An arginine, set in a loop between a helix and a strand, stood out on a largely acidic face of the target, ABC-three component system middle component 8 from Commensalibacter (possibly a single domain of it). An antibody Fv directed at this face was mutated stepwise, and each variant was compared with the incumbent, the best design up to that point. All structures and binding outcomes were predicted in silico, and none was measured.

Target sequence: MLIPTKQTNPDWTVLNIVLLLLKLLKSERLVDFDHINEHVKNRLPECEPLVLSALDFLYLFDKVEYYQETDQIEYKGK

Starting Fv: VH: QVQLLQSGAELVRPGSSVKISCKASGYTFTSYAMHWVKQRPGQGLEWIGQIRPSNGNAHYNGNFRDKATLTADKSSSTAYMHLSSLTSEDSAVYFCARSIYKNQAFLYWGQGTLVTVSA VL: DIQMTQSPASLSVSVGETVTITCRASENINDLLIWYQQKQGKSPQLLVYAASNLADGVPSRFSGSGSGTQYSLKINSLQSEDFGSYYCQHRHKGTATFGAGTKLEIK

Here is the predicted structure of the unmutated complex.
């Protein structure tokens, strides 16, 4: 398991969060933003500030959609 | 064990309002959205809306935006639905339901609250 | 809004038969389709989520399938306790629209 540190390249750390989120998103399909934050906090607590960067990465690769009215993220992949 | 206990049946007059409650136990109230569902006699299920107890934000089915107001009290682990300007169309059983993380499906349901609007 | 068209509206069938209930969405709902069973006078009970995953405790004679806009619930070898109403629901885009329901009655 890749564990982010301050000495690790930030892009590589973001990719670790992406992998963690993909596992969650594939399983749950429609996920509260608060649950994403809690999931990362519980597993990679020093990476919580990078959650938005990881989600931006997933959005750029068309893997997620964000719904502002319910504050939820839907997994778009298979 | 997760339990959703709703307030009792209501008999009300047209033009009035009613507030029904859904008391949650057996889980962390702020971790899951609470949903409300209407079922008229002999008819199907109709989603009213959801509330997020952690921040009080609610999202409504457009058909209910001017009819229903959803609130939550974190200190009592209780969700509320206020129905205004009641008509005979509002006579129904109303359920609360808690979503789960998997697909936000409704796994846990209250027992239902019958609202009867009678002249 | 995403419309859900559920069919048939009712079925009259015998114990032991196999039944299929369908649900069509007005647009792709990304497999976010859920099935519920409701027995008369009771609250709905979760059967299937993500189109094909059985909820805990649901008998294996139930199965869900489909993708995109077309989804089905199949009940193999119908049992007497399976009579009641069945509803599909989507959760796509964070909303929660139900189909009109299918009433399953004993012949």
């Amino acid at each position: 398991m890749l564990i982010p540190t301050k000495q690790t390249n930030p892009d590589w750390t973001v990719l670790n969060i992406v992998l963690l989120l993909l596992k969650l998103l594939k399983s749950e399909r429609l996920v509260d933003f608060d649950h994403i934050n809690e999931h990362v906090k519980n597993r990679l607590p020093e990476c919580e500030p990078l959650v938005l960067s990881a989600l931006d990465f997933l959005y750029l690769f068309d893997k997620v959609e964000y719904y502002q009215e319910t504050d939820q993220i839907e997994y778009k992949g298979k | 064990q997760v339990q959703l206990l709703q307030s009792g049946a209501e008999l009300v007059r047209p033009g009035s309002s009613v507030k029904i409650s859904c008391k949650a136990s057996g889980y962390t109230f702020t971790s899951y959205a609470m949903h409300w569902v209407k079922q008229r006699p002999g008819q199907g299920l109709e989603w009213i809306g959801q509330i997020r107890p952690s921040n009080g934000n609610a999202h409504y089915n457009g058909n209910f935006r001017d009819k229903a107001t959803l609130t939550a009290d974190k200190s009592s682990s209780t969700a509320y639905m206020h129905l205004s300007s009641l008509t005979s169309e509002d006579s129904a059983v109303y359920f609360c339901a808690r979503s789960i993380y998997k697909n936000q499906a409704f796994l846990y349901w209250g027992q239902g609250t019958l609202v009867t609007v009678s002249a | 809004d995403i419309q859900m068209t559920q069919s048939p509206a009712s079925l009259s069938v015998s114990v032991g038969e196999t039944v299929t209930i369908t649900c069509r969405a007005s647009e792709n709902i990304n497999d976010l389709l859920i099935w519920y069973q409701q027995k008369q006078g009771k609250s709905p009970q979760l059967l299937v989520y993500a189109a094909s995953n059985l909820a805990d405790g649901v008998p294996s004679r139930f199965s869900g399938s489909g993708s995109g806009t077309q989804y089905s619930l199949k009940i193999n070898s119908l049992q007497s306790e399976d009579f009641g109403s069945y509803y599909c629901q989507h959760r796509h885009k964070g909303t929660a629209t139900f189909g009109a329901g299918t009433k399953l009655e004993i012949k």

Numbering is sequential along each chain. Antibody residues are marked heavy-chain or light-chain, and unmarked residues belong to the target. The site comprised helical residues (Ser27, Glu28, Asp34, His35), strand residues (Leu30, Val31, Asp32, Tyr67, Gln72, Glu74, Tyr75) and loop residues (Arg29, Glu69, Thr70, Lys76).

## Step 1: light-chain 94

Following mutation of light-chain glycine 94 to phenylalanine, predicted binding was greatly reduced. This CDR-L3 glycine had only grazed Leu30, Tyr67, Thr70 and Gln72, whereas the phenyl ring pressed against Tyr67, Glu69 and Thr70. The ring may have been too bulky for the space, and it brought a nonpolar surface up to a carboxylate. The starting design remained the incumbent.

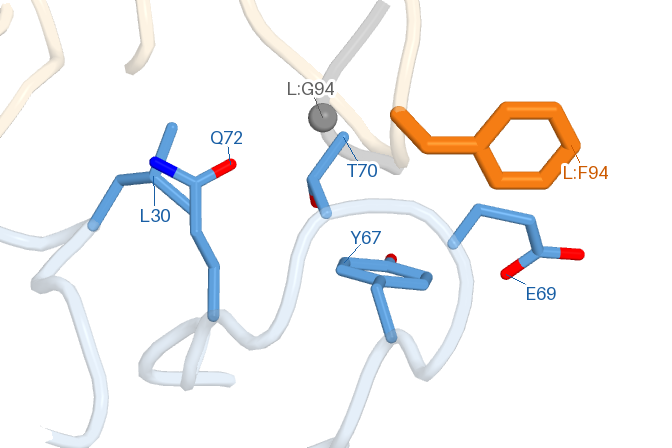
Light-chain glycine 94 to phenylalanine near Tyr67, Glu69 and Thr70, with the old side chain gray, the new one orange and target residues blue. Here and below, any dashes link polar atoms that lie close in one sampled model; some don't hold up in repeat predictions, and the text doesn't count them.

## Step 2: heavy-chain 103 and light-chain 91

The variant combining heavy-chain asparagine 103 to tyrosine with light-chain arginine 91 to valine showed much poorer predicted binding. The CDR-H3 tyrosine kept the backbone-to-backbone hydrogen bond with Glu28 and traded the asparagine's side-chain bond for packing against Glu28 and Arg29. The CDR-L3 valine still met Leu30, but light-chain Asn30 lost its side-chain hydrogen bonds to Arg29, Glu74 and the Tyr75 backbone. That loss could have contributed, and neither mutation was retained.

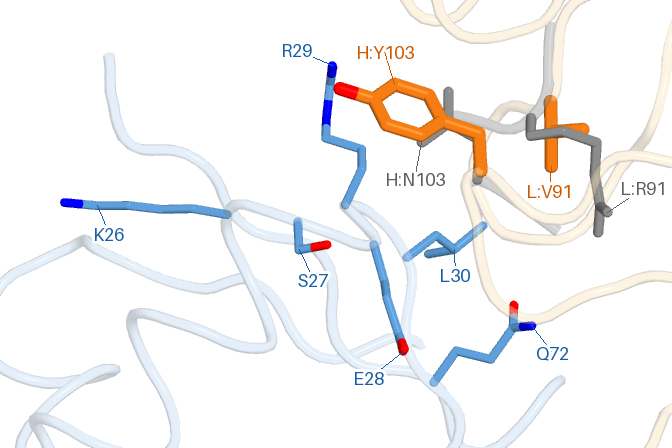
Heavy-chain asparagine 103 to tyrosine and light-chain arginine 91 to valine, with Glu28, Arg29 and Leu30.

## Step 3: heavy-chain 101 and light-chain 94

Were heavy-chain tyrosine 101 to histidine and light-chain glycine 94 to alanine adopted, the target would be held more tightly, according to the prediction. The CDR-H3 histidine lay against Glu28 and His35, as the tyrosine had. The alanine turned glancing contact into packing with Tyr67 and Thr70, plausibly filling a small gap without crowding Glu69. The credit could not be divided, and both mutations entered the new incumbent.

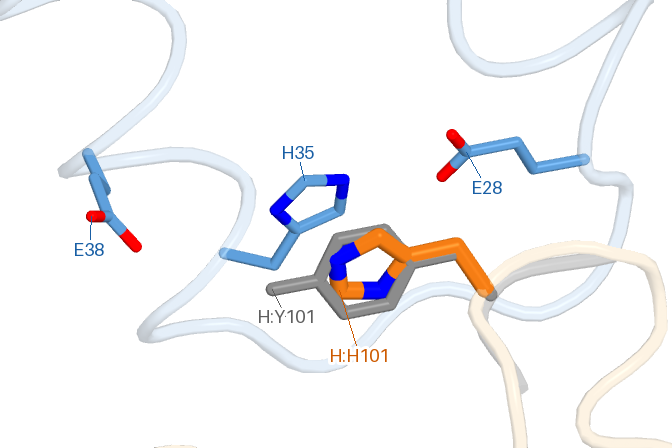
Heavy-chain tyrosine 101 to histidine, with Glu28, His35 and Glu38.

## Step 4: heavy-chain 103

Following mutation of heavy-chain asparagine 103 to valine, predicted binding was enhanced. The backbone-to-backbone hydrogen bond with Glu28 survived, while the amide's bond to that backbone gave way to packing against Arg29. Elsewhere, heavy-chain Arg52 settled against Asp32, and light-chain His92 lost its packing with Glu74. A compact, β-branched side chain may have suited the backbone pairing and the aliphatic stem of Arg29. This variant became the incumbent.

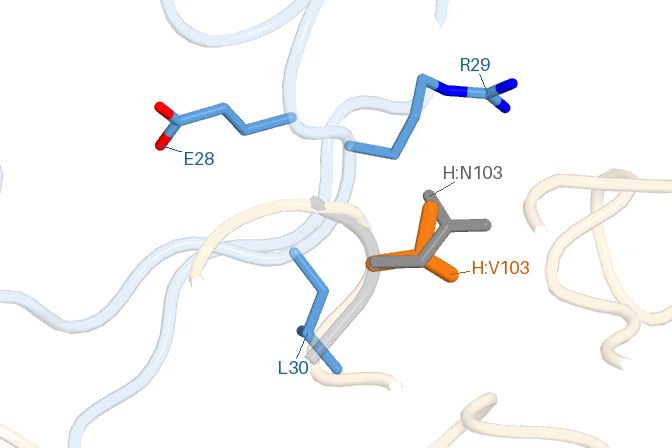
Heavy-chain asparagine 103 to valine, with Glu28, Arg29 and Leu30.

## Step 5: heavy-chain 52

The heavy-chain arginine 52 to lysine variant showed essentially unchanged predicted binding. The CDR-H2 lysine preserved the salt bridge with Asp32 and the hydrogen bond to the Thr70 backbone, giving up only the packing against Asp32. A long, positively charged side chain of either kind appeared sufficient. The incumbent kept its arginine.

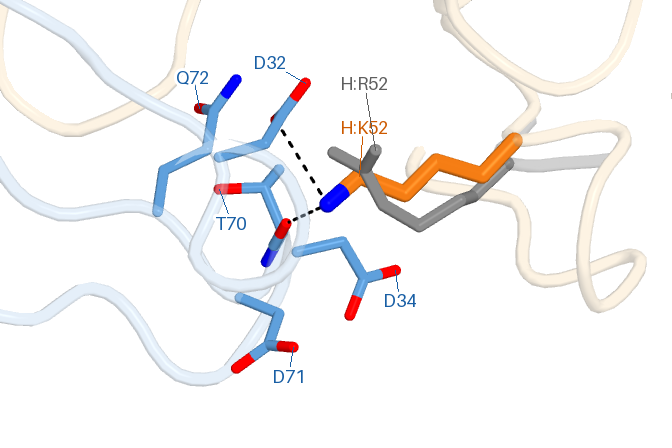
Heavy-chain arginine 52 to lysine, with Asp32, Asp34 and Thr70.

## Step 6: heavy-chain 102 and light-chain 94

Were heavy-chain lysine 102 to glutamate and light-chain alanine 94 to leucine adopted, the target would be expected to be held far more weakly. The CDR-H3 lysine had hydrogen-bonded to Ser27, whereas the glutamate placed a negative charge near Glu28. The leucine extended to Glu69, as phenylalanine had, and heavy-chain Gln50 and Arg52 lost their packing with Thr70 and Asp32, respectively. Repulsion and crowding were both plausible causes, and the incumbent stood.

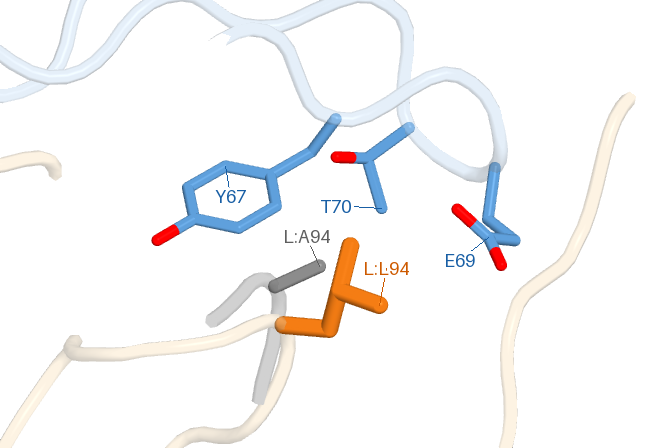
Light-chain alanine 94 to leucine, with Tyr67, Glu69 and Thr70.

## Step 7: heavy-chain 50 and light-chain 30

Following mutation of heavy-chain glutamine 50 to arginine and light-chain asparagine 30 to lysine, predicted binding was reduced. The CDR-H2 arginine replaced packing against Thr70 with a hydrogen bond to Gln72. The CDR-L1 lysine kept the backbone bond to Arg29 but none of the amide's bonds to Arg29, Glu74 and Tyr75, perhaps because an amine cannot both donate and accept as an amide does. Gains elsewhere, including a salt bridge from heavy-chain Arg52 to Asp34, did not compensate, and the pair was discarded.

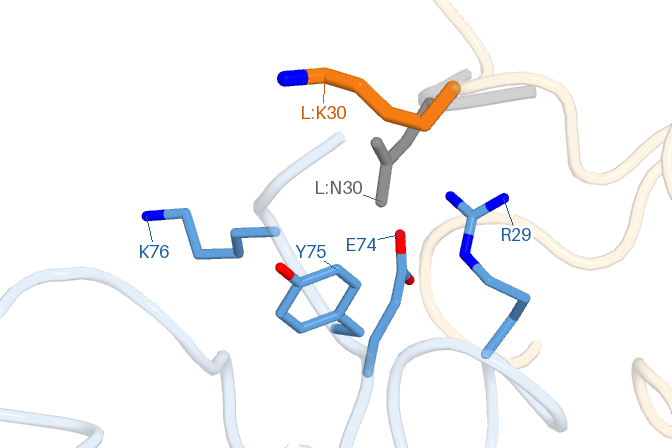
Light-chain asparagine 30 to lysine, with Arg29, Glu74 and Tyr75.

## Step 8: heavy-chain 31 and light-chain 32

The variant combining heavy-chain serine 31 to glycine with light-chain leucine 32 to serine showed much poorer predicted binding. The glycine gave up only a marginal CDR-H1 contact with Asp32. The CDR-L1 leucine had rested against Arg29 and Glu74, which the serine scarcely reached, and heavy-chain His101 and Val103 lost their packing with Glu28 and Arg29. The missing leucine seemed the likelier cause, although it was not isolated. The incumbent was retained.

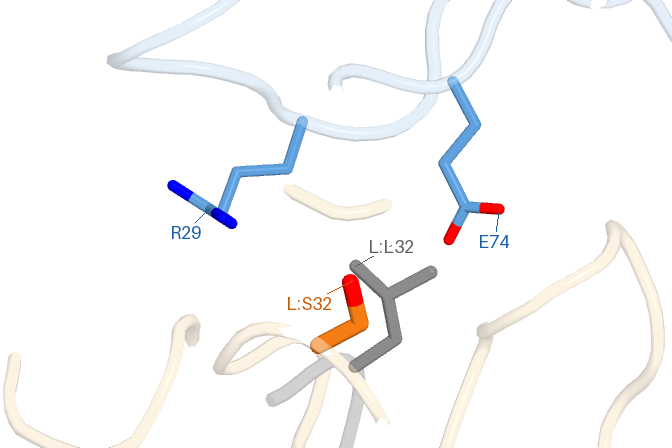
Light-chain leucine 32 to serine, with Arg29 and Glu74.

## Step 9: heavy-chain 31 and 101

Were heavy-chain serine 31 to aspartate and heavy-chain histidine 101 to tyrosine adopted, the target would be held about equally tightly in the model. The aspartate only brushed Asp32, like the serine, and the restored tyrosine lay against Glu28 and His35. Either ring thus seemed acceptable, which suggested, without proving, that light-chain Ala94 had supplied the gain in step 3. The incumbent did not change.

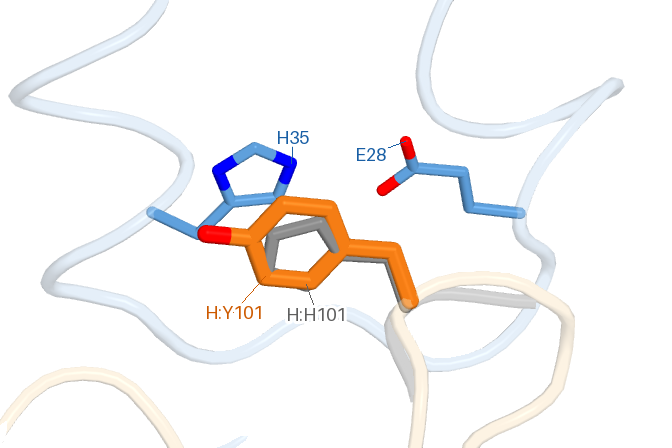
Heavy-chain histidine 101 to tyrosine, with Glu28 and His35.

## Step 10: heavy-chain 31 and light-chain 93

Following mutation of heavy-chain serine 31 to asparagine and light-chain lysine 93 to tyrosine, predicted binding was reduced. The asparagine remained at the fringe of Asp32. The CDR-L3 lysine had lain along Tyr67, while the tyrosine spread onto Glu69 and Thr70 as well. Heavy-chain His59 gained a hydrogen bond to Glu69, but heavy-chain Gln50 and Arg52 lost their Thr70 contacts. Bulk at this target loop, or removal of a positive charge near it, may have been unfavorable. Neither mutation was kept.

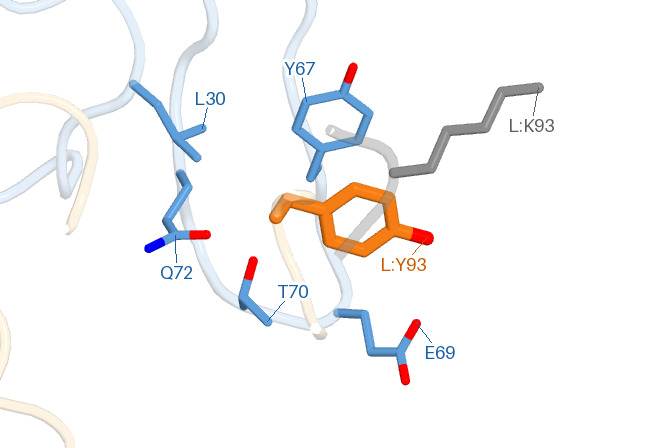
Light-chain lysine 93 to tyrosine near Tyr67, Glu69 and Thr70, with the old binder laid onto the new pose.

## Step 11: light-chain 30 and 93

The variant combining light-chain asparagine 30 to leucine with light-chain lysine 93 to arginine showed poorer predicted binding. The arginine preserved the charge and the Tyr67 contact, and its backbone hydrogen-bonded to Glu74. The leucine, similar to asparagine in shape but nonpolar, kept only the backbone bond to Arg29. As in step 7, loss of the amide's hydrogen bonds was the likelier explanation. The incumbent stood.

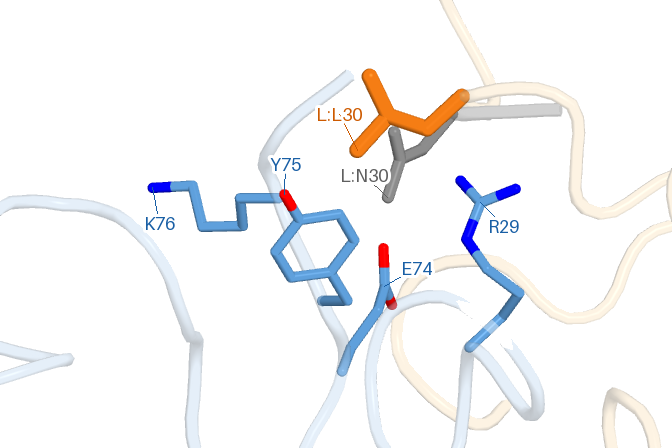
Light-chain asparagine 30 to leucine, with Arg29, Glu74 and Tyr75.

## Step 12: heavy-chain 59

Were heavy-chain histidine 59 to tyrosine adopted, the target would be expected to be held about as tightly as before. Each ring rested against Glu69 and Thr70, so this CDR-H2 position apparently offered a flat surface that either could provide. The histidine was retained.

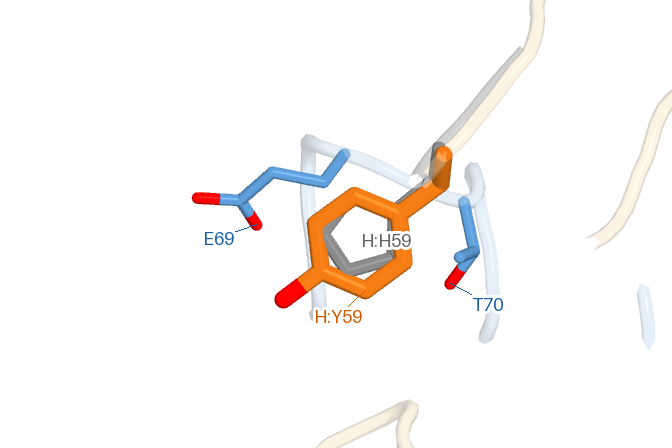
Heavy-chain histidine 59 to tyrosine, with Glu69 and Thr70.

## Step 13: light-chain 32

Following mutation of light-chain leucine 32 to histidine, predicted binding was greatly reduced. The histidine maintained the packing with Arg29 and Glu74 and added hydrogen bonds to them. However, heavy-chain His101, Lys102 and Val103 lost contacts with Glu28, Ser27 and Arg29, respectively. The local gain may have come at the cost of seating CDR-H3, and the leucine was kept.

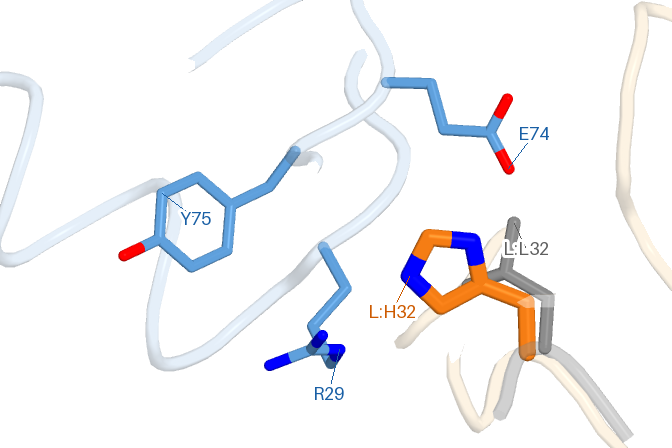
Light-chain leucine 32 to histidine, with Arg29, Glu74 and Tyr75.

## Step 14: light-chain 94

The light-chain alanine 94 to valine variant showed much poorer predicted binding. Like leucine and phenylalanine, the valine reached beyond Tyr67 and Thr70 to Glu69, and heavy-chain Gln50 and Arg52 again lost packing with Thr70 and Asp32. This single mutation supported the inference that the space held little more than a methyl group. The alanine stayed.

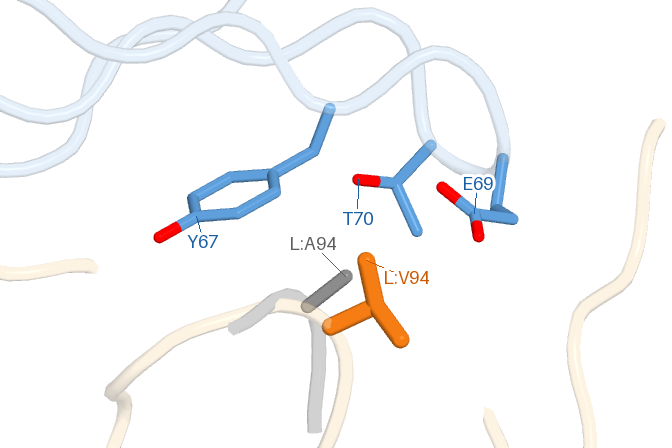
Light-chain alanine 94 to valine, with Tyr67, Glu69 and Thr70.

## Step 15: light-chain 91

Were light-chain arginine 91 to isoleucine adopted, the target would be held far more weakly, according to the prediction. Both side chains met Leu30, so the direct contact did not explain the result. Light-chain Asn30 lost its side-chain bond to Arg29, as in step 2, and heavy-chain His101 lost its packing with Glu28. The arginine, which was retained, may have supported neighboring loops or complemented the acidic surface.

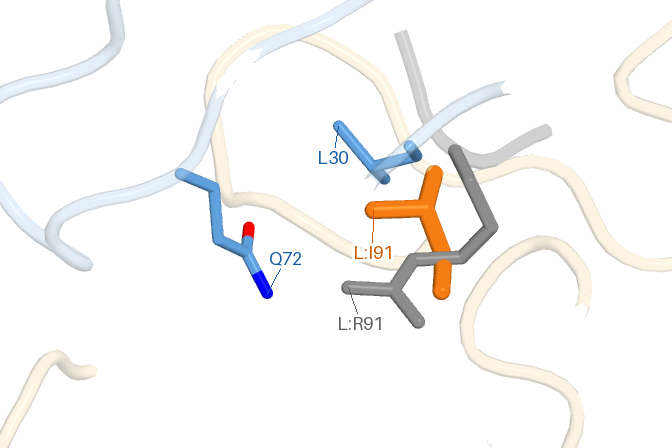
Light-chain arginine 91 to isoleucine, with Leu30 and Gln72.

## Step 16: light-chain 30 and 91

Following mutation of light-chain asparagine 30 to proline and light-chain arginine 91 to serine, predicted binding was greatly reduced. The proline kept only the backbone bond to Arg29, and the serine made little contact with Leu30. CDR-H3 contacts also shifted, with heavy-chain Gln104 bonding to Gln72 instead of the Leu30 backbone. Either mutation could have been costly, given earlier variants at these positions, and the incumbent stood.

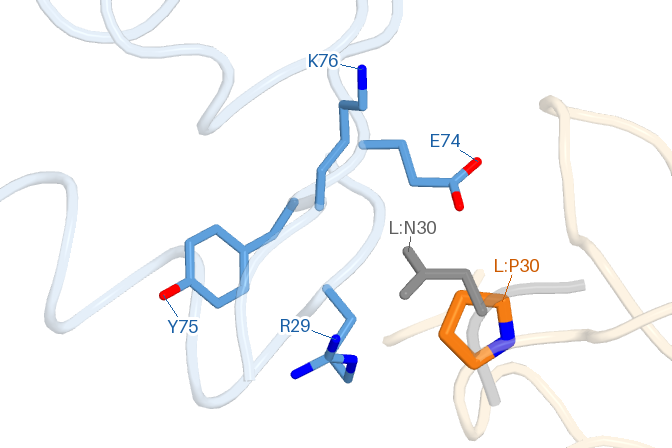
Light-chain asparagine 30 to proline, with Arg29, Glu74 and Tyr75.

## Step 17: light-chain 32

The light-chain leucine 32 to phenylalanine variant showed much poorer predicted binding. The ring touched Leu30 in addition to Arg29 and Glu74, but light-chain Asn30 lost its side-chain bonds to the latter pair, and heavy-chain Lys102 lost its bond to Ser27. Together with the serine and histidine variants, this suggested a space closely matched to leucine in size and shape. The mutation was discarded.

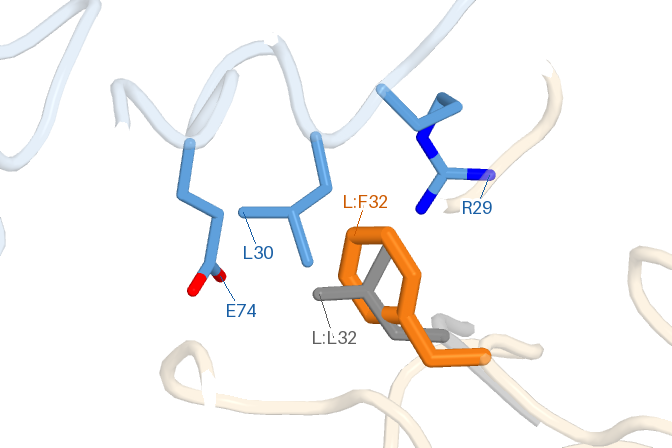
Light-chain leucine 32 to phenylalanine, with Arg29, Leu30 and Glu74.

## Step 18: heavy-chain 101 and light-chain 92

Were heavy-chain histidine 101 to methionine and light-chain histidine 92 to lysine adopted, the target would be expected to be held more weakly. The methionine reached Leu24 as well as Glu28 and His35, and the CDR-L3 lysine replaced a hydrogen bond to Glu74 with salt bridges to Glu65 and Glu74. CDR-H1 gained contacts with His35, but heavy-chain Lys102 lost its bond to Ser27, and packing of light-chain Arg91 with Leu30 and heavy-chain Arg52 with Asp32 disappeared. The contacts did not clearly account for the decline, and neither mutation was retained.

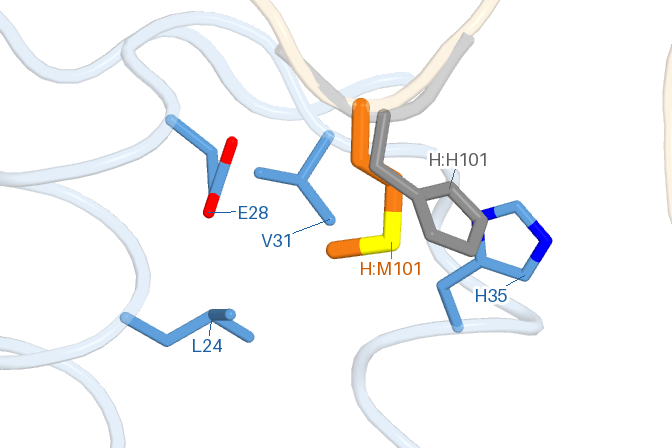
Heavy-chain histidine 101 to methionine, with Leu24, Glu28 and His35.

## Final design and target preferences

The best design was the incumbent from step 4, carrying heavy-chain tyrosine 101 to histidine, heavy-chain asparagine 103 to valine and light-chain glycine 94 to alanine. It was predicted to bind far better than the starting Fv, with a confidently modelled interface.

Final Fv: VH: QVQLLQSGAELVRPGSSVKISCKASGYTFTSYAMHWVKQRPGQGLEWIGQIRPSNGNAHYNGNFRDKATLTADKSSSTAYMHLSSLTSEDSAVYFCARSIHKVQAFLYWGQGTLVTVSA VL: DIQMTQSPASLSVSVGETVTITCRASENINDLLIWYQQKQGKSPQLLVYAASNLADGVPSRFSGSGSGTQYSLKINSLQSEDFGSYYCQHRHKATATFGAGTKLEIK

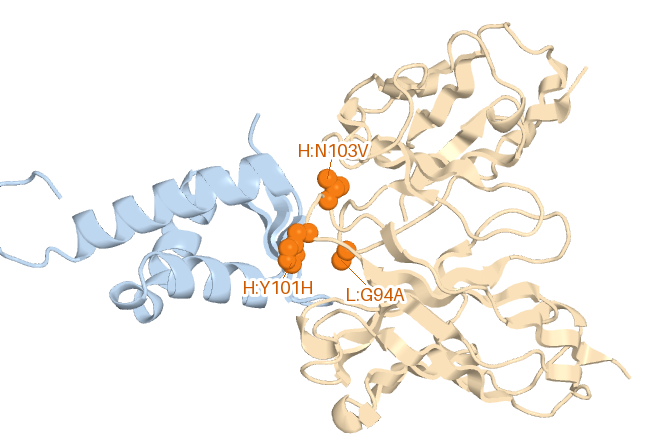
The final complex, with the target pale blue, the binder pale orange and the side chains that differ from the start as orange spheres.

Around Arg29 and Glu74, the predictions favored an amide at light-chain 30, leucine at light-chain 32 and compact valine at heavy-chain 103, whose backbone paired with Glu28. Light-chain Arg91 and heavy-chain Gln104 covered Leu30, while light-chain His92 and heavy-chain Lys102 hydrogen-bonded to Glu74 and Ser27. Asp32 was served by either arginine or lysine at heavy-chain 52, and histidine or tyrosine suited heavy-chain 59 and 101. At Tyr67 and Thr70, the favored arrangement was alanine at light-chain 94, flanked by light-chain Lys93 and heavy-chain Gln50.

The predictions disfavored anything larger than alanine at light-chain 94, rings at light-chain 32 and shorter, uncharged replacements for light-chain Arg91. On the weaker evidence of paired mutations, they also disfavored removing the light-chain Asn30 amide, shrinking light-chain Leu32 or placing an acid beside Glu28. Added contacts generally brought no predicted benefit when they came at the expense of those around Arg29 and Thr70.